# Fitting a nanobody to a mixed surface of charge and backbone

The site considered here, on the transcription-repair-coupling factor of Gammaproteobacteria, sets acidic side chains, arginines, hydrophobic groups and loop backbone close together. A binder must cover the nonpolar parts while compensating the polar groups it takes out of water, and a charge that suits one neighbor may repel the next.

Target sequence: GPHMASALVMKKGQRLSRDALRTQLDSAGYRHVDQVMEHGEYATRGALLDLFPMGSELPYRLDFFDDEIDSLRVFDVDSQRTLEEVEAINLLP

Starting nanobody (VHH, 115 residues): QVQLVESGGGLVQAGGSLRLSCAASGFTSPIYKMAWYRQAPGKEREWVAAINVEDGETKYADSVKGRFTISRDNAKNTVYLQMNSLKPEDTAVYYCYVLSDIDYWGQGTQVTVSA

Predicted complex (target, then binder):
């Protein structure tokens, strides 16, 4: 699928704090919600940040170790269940 | 309902060993990752060790590499942290962490290492 240039690429092992990511998402017009259901939303809890990137067909669950992305996984919006791991995702501006 | 029950904490002299256990129950979704975090007085909670349930890959904080070992018992759905060569700096409340449908945290178990 399409993605826009200058988007942030996020990948396993990358140093990026969850707070820094929240700031970027807020600036990009994402809505902070309790439970992610559609694109343009993100949610935080514990060590997780759930994100449905704009322009993506799939939502993602990011698990953080301190200031590092430990894993990125797809999740199912209907069940909220964590699914398979992916190597990287792109955020559109 | 999901429960995480930590045990095995206590008081030990520096150089000693402890083994922490976390019994996970009530999960209806797959477990993807199990981990230990710790929080010392006046400090932020920090990760210690993790095990990826799918492939068995383990990771450790630099401060505990070579001294701590994380392992898992699939039959009991239990994760362990073997802590050897303990130092006073390891004194903290240790929390069990499980990633499944969402993230789950235990209540914590105190570890105190005396000089």

All structures and effects described here are computed predictions, with no confirmation by experiment. Residues are numbered sequentially along each chain, without an antibody numbering scheme.

In the starting design, binder K33 in CDR1 forms salt bridges with target D63 and D70, while binder W47, A50 and K59 gather around target F65. CDR3 reaches across target R61 and D63 to the loops bearing R45 to L48 and S79 to L83.

## 1. I102F

Relative to the starting design, I102F is predicted to bind better. In CDR3, the isoleucine rests against target R45, whereas the phenylalanine lies against target Q80. Binder Y37 also gains a hydrogen bond to the backbone of target F64. A broad, nonpolar ring plausibly fits the Q80 loop in a way that the branched chain cannot. The mutation is carried forward.

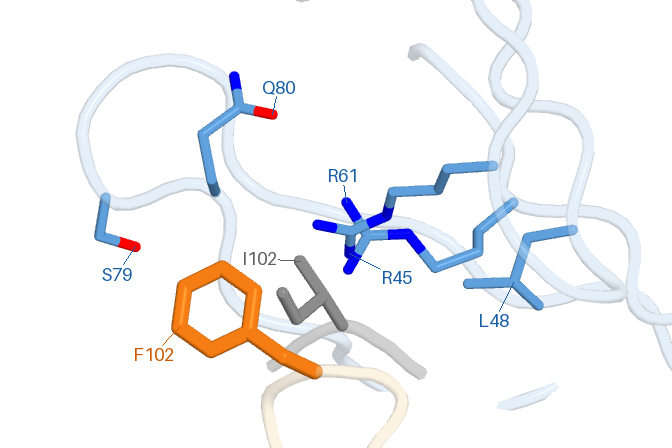
I102F near target R45, R61 and Q80, with the old side chain in gray, the new one in orange and target residues in blue. Throughout, dashed lines are the polar contacts of just the one model drawn; the text follows the consensus of the predictions, so the two can differ.

## 2. D103F

The predicted effect of D103F on binding, judged against the best design so far, is a large reduction. The CDR3 aspartate forms a salt bridge with target R45 and touches target L48. With phenylalanine, the nanobody has no reliable placement on the target. Extra hydrophobic surface apparently cannot replace the carboxylate, and D103 stays.

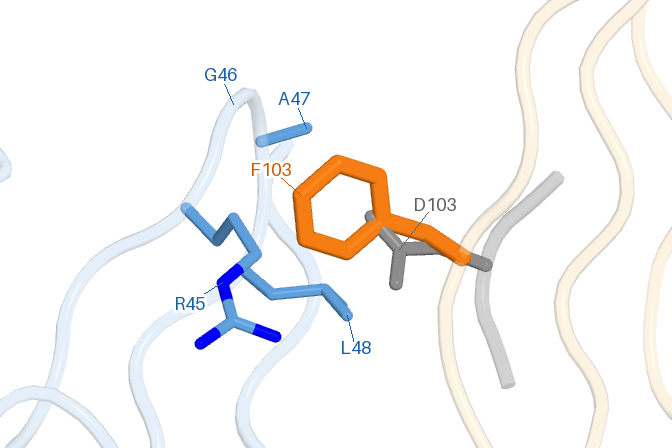
D103F beside target R45, G46, A47 and L48.

## 3. D103R

The computed effect of D103R on binding is strongly detrimental. The acid that pairs with target R45 becomes a base, and no dependable bound arrangement emerges. Repulsion between the arginines is a reasonable inference, although the result with neutral phenylalanine suggests that losing the acid may be damaging enough. The mutation is dropped.

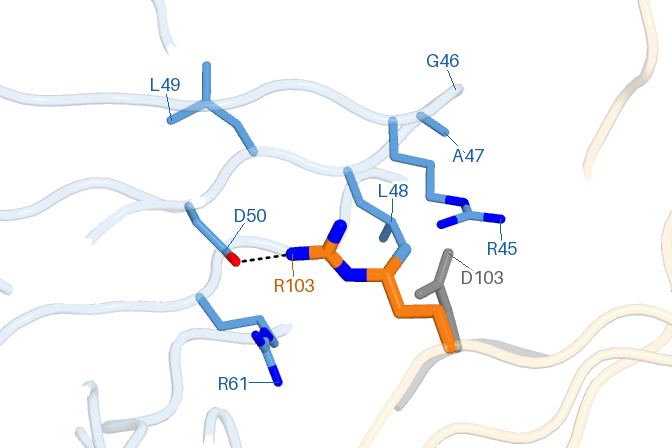
D103R with target residues R45 to D50 and R61.

## 4. Y97F

For Y97F, the prediction is weaker binding. This CDR3 tyrosine leans on target A47 and hydrogen-bonds to target D63, while phenylalanine keeps no lasting contact. Binder S29 and Y37 also lose their hydrogen bonds to target R81 and the F64 backbone, respectively, and binder L99 leaves target L48. Since only a hydroxyl is removed, that group probably helps seat the ring and its surroundings. Y97 is retained.

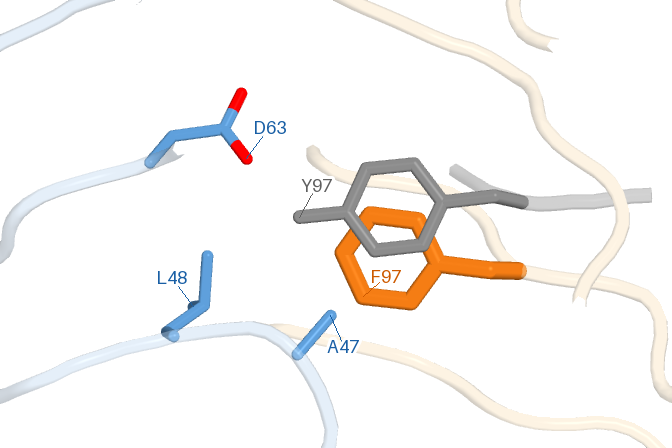
Y97F among target A47, L48 and D63.

## 5. D103E

Relative to the best design so far, D103E is expected to bind better. The salt bridge to target R45 gives way to hydrogen bonds with the backbone of target G46 and A47, and the side chain lies along G46 as well as L48. The added methylene seems to bring the carboxylate within reach of the loop's amide groups, which are good donors to an anion.

Elsewhere, binder F102 gains contact with target R81. Binder Y32 and Y37 lose hydrogen bonds to the backbone of target T82 and F64, and binder K33 parts from target F65. Despite these losses, E103 is carried forward.

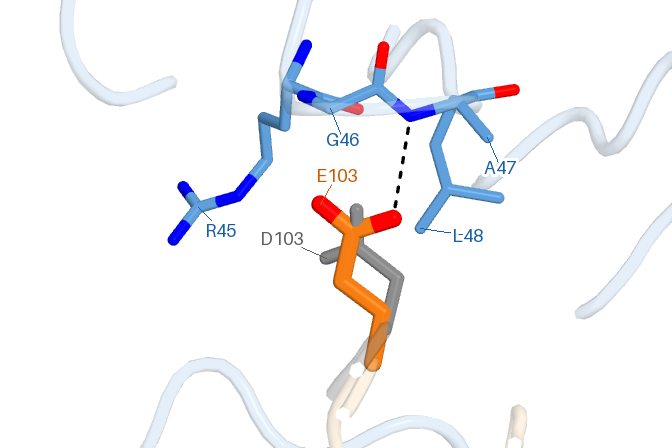
D103E at the target loop formed by R45, G46, A47 and L48.

## 6. L99Y

The modelled effect of L99Y on binding, judged against the best design so far, is an improvement. The CDR3 leucine touches target L48 and D63. Tyrosine keeps those contacts and extends to target R61 and T82, so it probably fills this partly polar area more completely. An unfavorable approach of binder E54 to target E85 also disappears, as does a hydrogen bond from the backbone of binder S100 to target T82. Y99 joins F102 and E103 in the design.

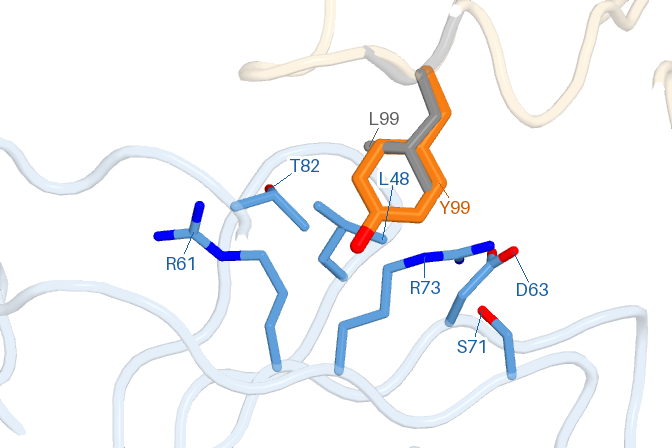
L99Y with target L48, R61, D63, S71, R73 and T82.

## 7. F102R

The predicted effect of F102R on binding is detrimental. Phenylalanine lies against target Q80 and R81, but arginine only grazes target T82. Binder K33 loses its salt bridge to target D70, binder E57 comes close to that same acid, and binder Y37 and W105 leave target A47. A flexible cation seems a poor substitute for a ring beside a target arginine. F102 stays.

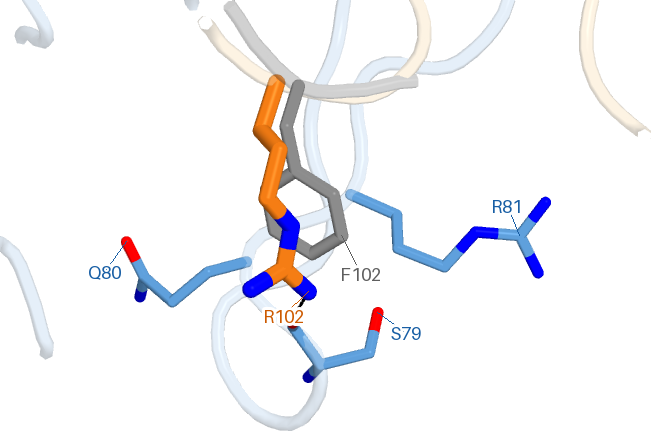
F102R next to target S79, Q80 and R81.

## 8. D101N

For D101N, the prediction is poorer binding. Both versions of this CDR3 residue hydrogen-bond to target T82 through their backbone, but only aspartate rests against target R81. Its negative charge may help hold the arginine close, even without a salt bridge. The aspartate is kept.

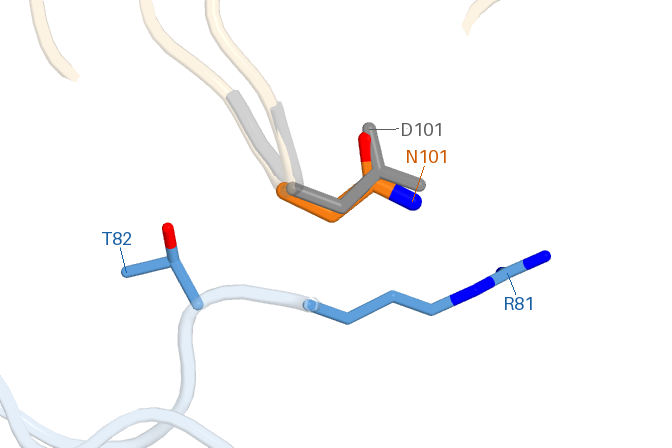
D101N alongside target R81 and T82.

## 9. K59R

Relative to the best design so far, K59R is predicted to bind about equally well. The CDR2 lysine lies on target F65 and pairs with target E68 and D70. Arginine preserves the contacts with F65 and E68 but gives up the bridge to D70, which suggests that this bridge is dispensable or somehow compensated. With no clear gain, K59 remains.

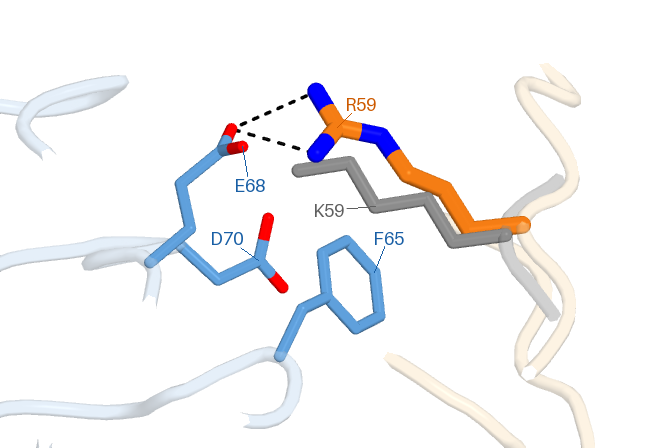
K59R with target F65, E68 and D70.

## 10. E103D

The computed effect of E103D on binding, judged against the best design so far, is a reduction. Aspartate recovers the salt bridge to target R45 and still touches L48, but forfeits the hydrogen bonds to the target backbone at G46 and A47. Binder W105 also leaves target A47, and binder E54 again nears target E85. The reversal supports the reading of trial 5, now with Y99 present: reaching the backbone appears more valuable than pairing with the arginine. E103 is kept.

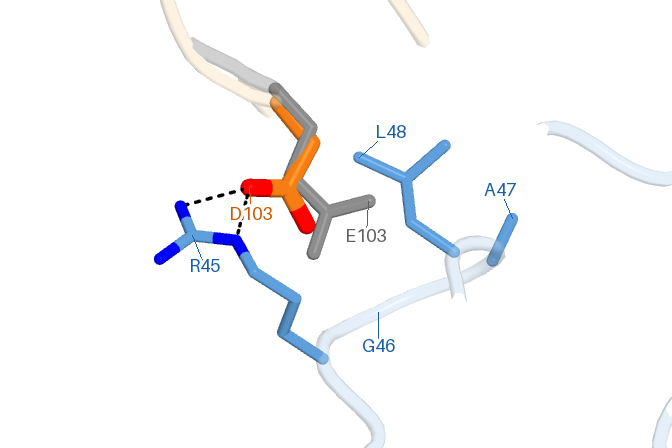
E103D beside target R45, G46, A47 and L48.

## 11. Y97I

The modelled effect of Y97I on binding is severely detrimental. At this stage the tyrosine's steady contact is with target A47, and with isoleucine the complex cannot be placed with confidence. That modest contact does not explain so large a loss. Taken with Y97F, the result suggests that both the ring's shape and its hydroxyl matter. Y97 stays.

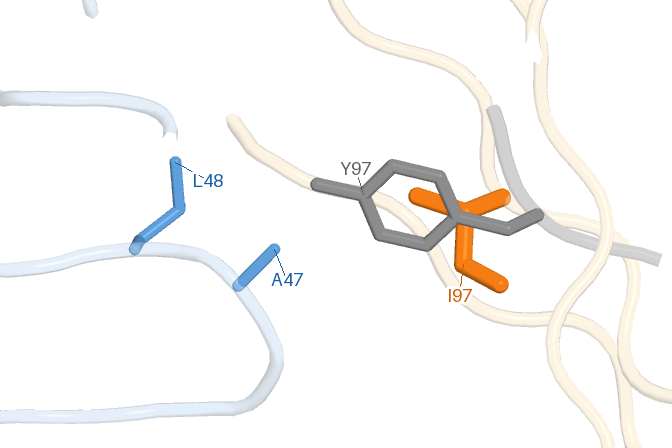
Y97I near target A47 and L48.

## 12. E103S

For E103S, the prediction is much weaker binding. Glutamate lies along target R45, G46 and L48 and hydrogen-bonds to the backbone of G46 and A47. Serine merely brushes L48, and binder W105 loses target A47. Serine is polar, but presumably lacks both the length and the charge to engage this loop. The mutation is discarded.

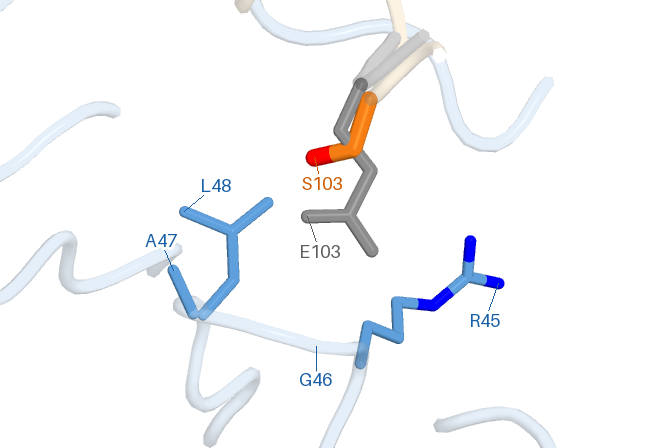
E103S with the target loop from R45 to L48.

## 13. K33Y

Relative to the best design so far, K33Y is expected to bind far worse. The CDR1 lysine lies against target D63 and forms salt bridges with D63 and D70, whereas the tyrosine variant finds no trustworthy binding position. A neutral ring probably leaves these neighboring carboxylates short of a counter-charge. K33 is retained.

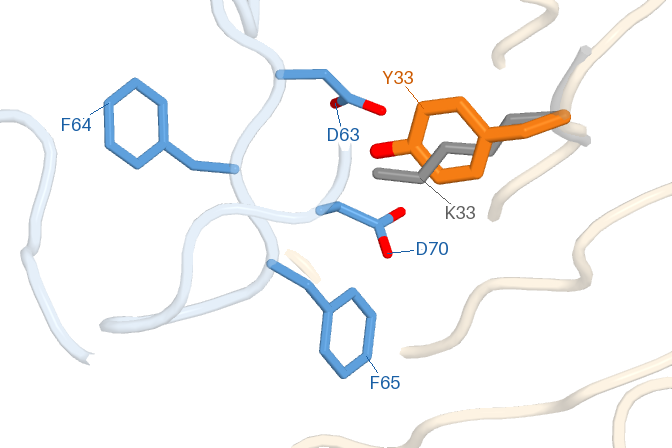
K33Y, laid onto the earlier design's pose, with target D63, F64, F65 and D70.

## 14. N52E

The predicted effect of N52E on binding, judged against the best design so far, is roughly neutral. The CDR2 asparagine has no persistent partner on the target, and glutamate brings a like charge close to target D70. The contacts do not show why this is tolerated, though the side chain may remain well solvated. N52 is left in place.

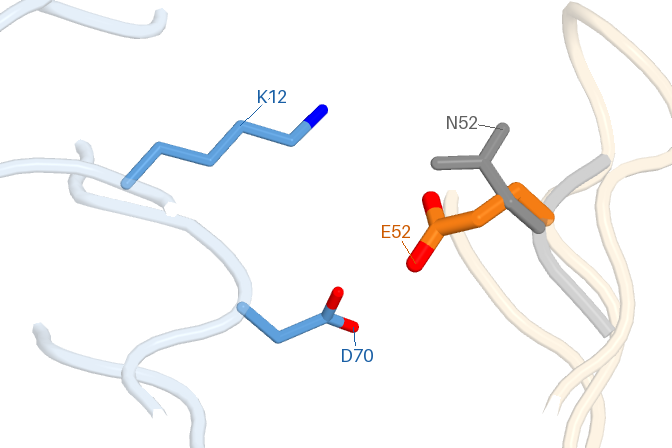
N52E near target K12 and D70.

## 15. F102Y

The computed effect of F102Y on binding is unfavorable. Whereas phenylalanine sits against target Q80 and R81, tyrosine settles against target R45 and R61. Aromatic character alone is therefore not enough. The hydroxyl seems to favor a different, less useful placement, recalling the original isoleucine's contact with R45. F102 stays.

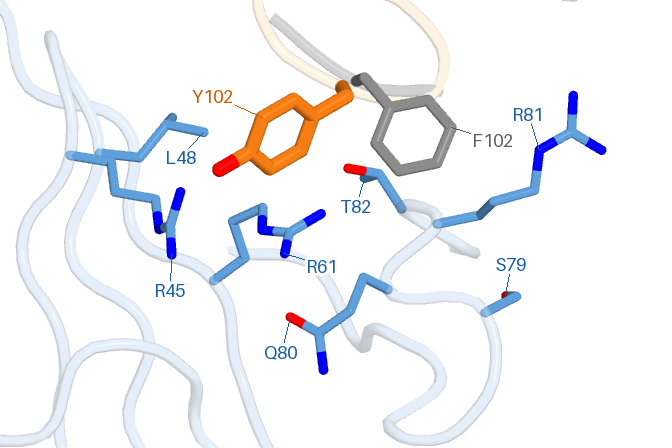
F102Y among target R45, L48, R61, Q80 and R81.

## 16. K33W

For K33W, the prediction is a large loss of binding. Tryptophan cannot reproduce the lysine's salt bridges to target D63 and D70, and the bound geometry becomes uncertain. As with tyrosine, lost charge is a likely cause, although these mutations cannot separate it from added bulk. The lysine is kept.

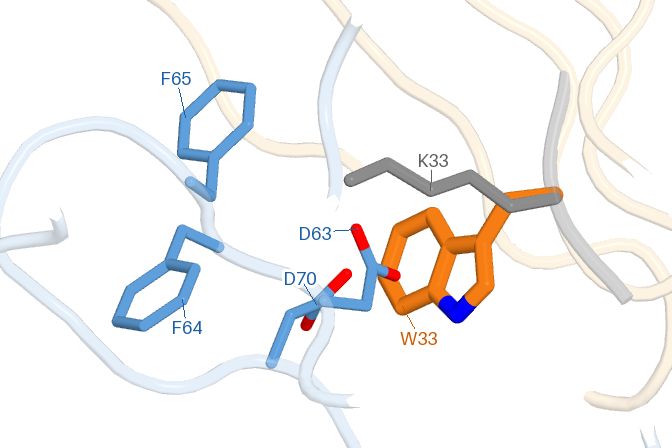
K33W, superimposed on the earlier design's pose, with target D63, F64, F65 and D70.

## 17. F102K

Relative to the best design so far, F102K is predicted to bind far worse. The ring's contacts with target Q80 and R81 vanish, and lysine finds no steady partner. Binder Y37 leaves target A47, binder W105 leaves target G46 and A47, and binder E54 approaches target E85. A new contact between binder E103 and target A47 does not compensate. As with arginine, a cation appears ill suited to this arginine-rich area, and F102 is retained.

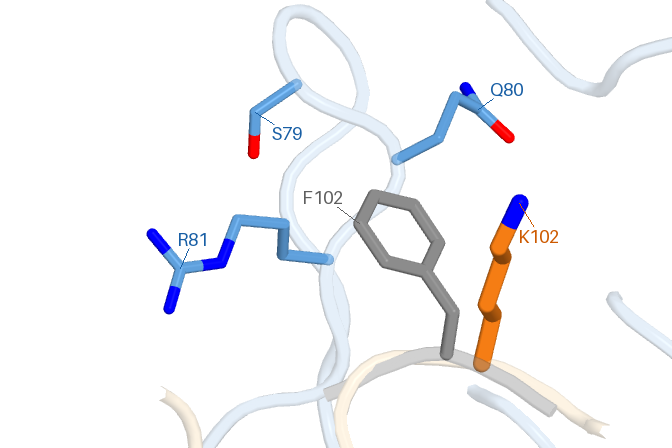
F102K next to target S79, Q80 and R81.

## What this target wants from a binder

The best design overall combines L99Y, I102F and D103E, all in CDR3. It is predicted to bind far better than the starting design, and its interface is modelled with confidence.

Final sequence: QVQLVESGGGLVQAGGSLRLSCAASGFTSPIYKMAWYRQAPGKEREWVAAINVEDGETKYADSVKGRFTISRDNAKNTVYLQMNSLKPEDTAVYYCYVYSDFEYWGQGTQVTVSA

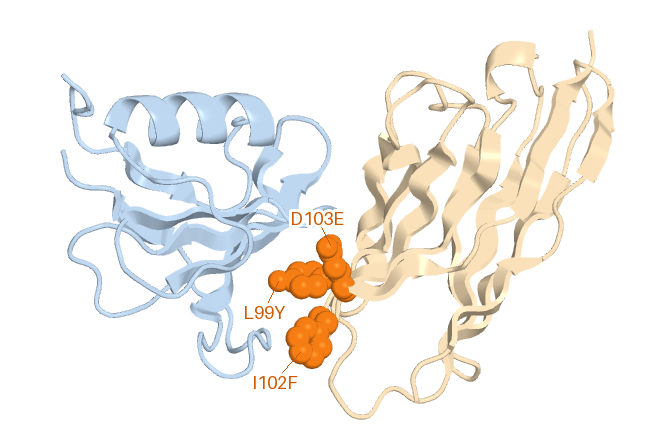
The whole final complex, with the target in pale blue, the binder in pale orange and the side chains changed by L99Y, I102F and D103E as orange spheres.

At the target's R45 to L48 loop, the predictions favor an acid long enough to reach the backbone, supplied by binder E103, with binder Y37, Y97 and W105 around target A47. They favor tyrosine at binder position 99, spanning target L48, R61, D63 and T82. Along the target's Q80 to T82 stretch, they favor phenylalanine at binder position 102 and aspartate at 101, whose backbone bonds to target T82.

The target's acidic strands are best met, in these models, by positive charge. Binder K33 pairs with target D63 and D70, and either lysine or arginine serves at binder position 59, which joins binder W47 and A50 in covering target F65.

The predictions most strongly disfavor aromatic replacements for binder K33, isoleucine at 97, lysine at 102, and serine, phenylalanine or arginine at 103. Arginine at 102 also costs predicted affinity, as do the seemingly conservative Y97F, D101N, F102Y and E103D. On this surface, a hydroxyl, a charge or a methylene can decide which contacts a side chain makes.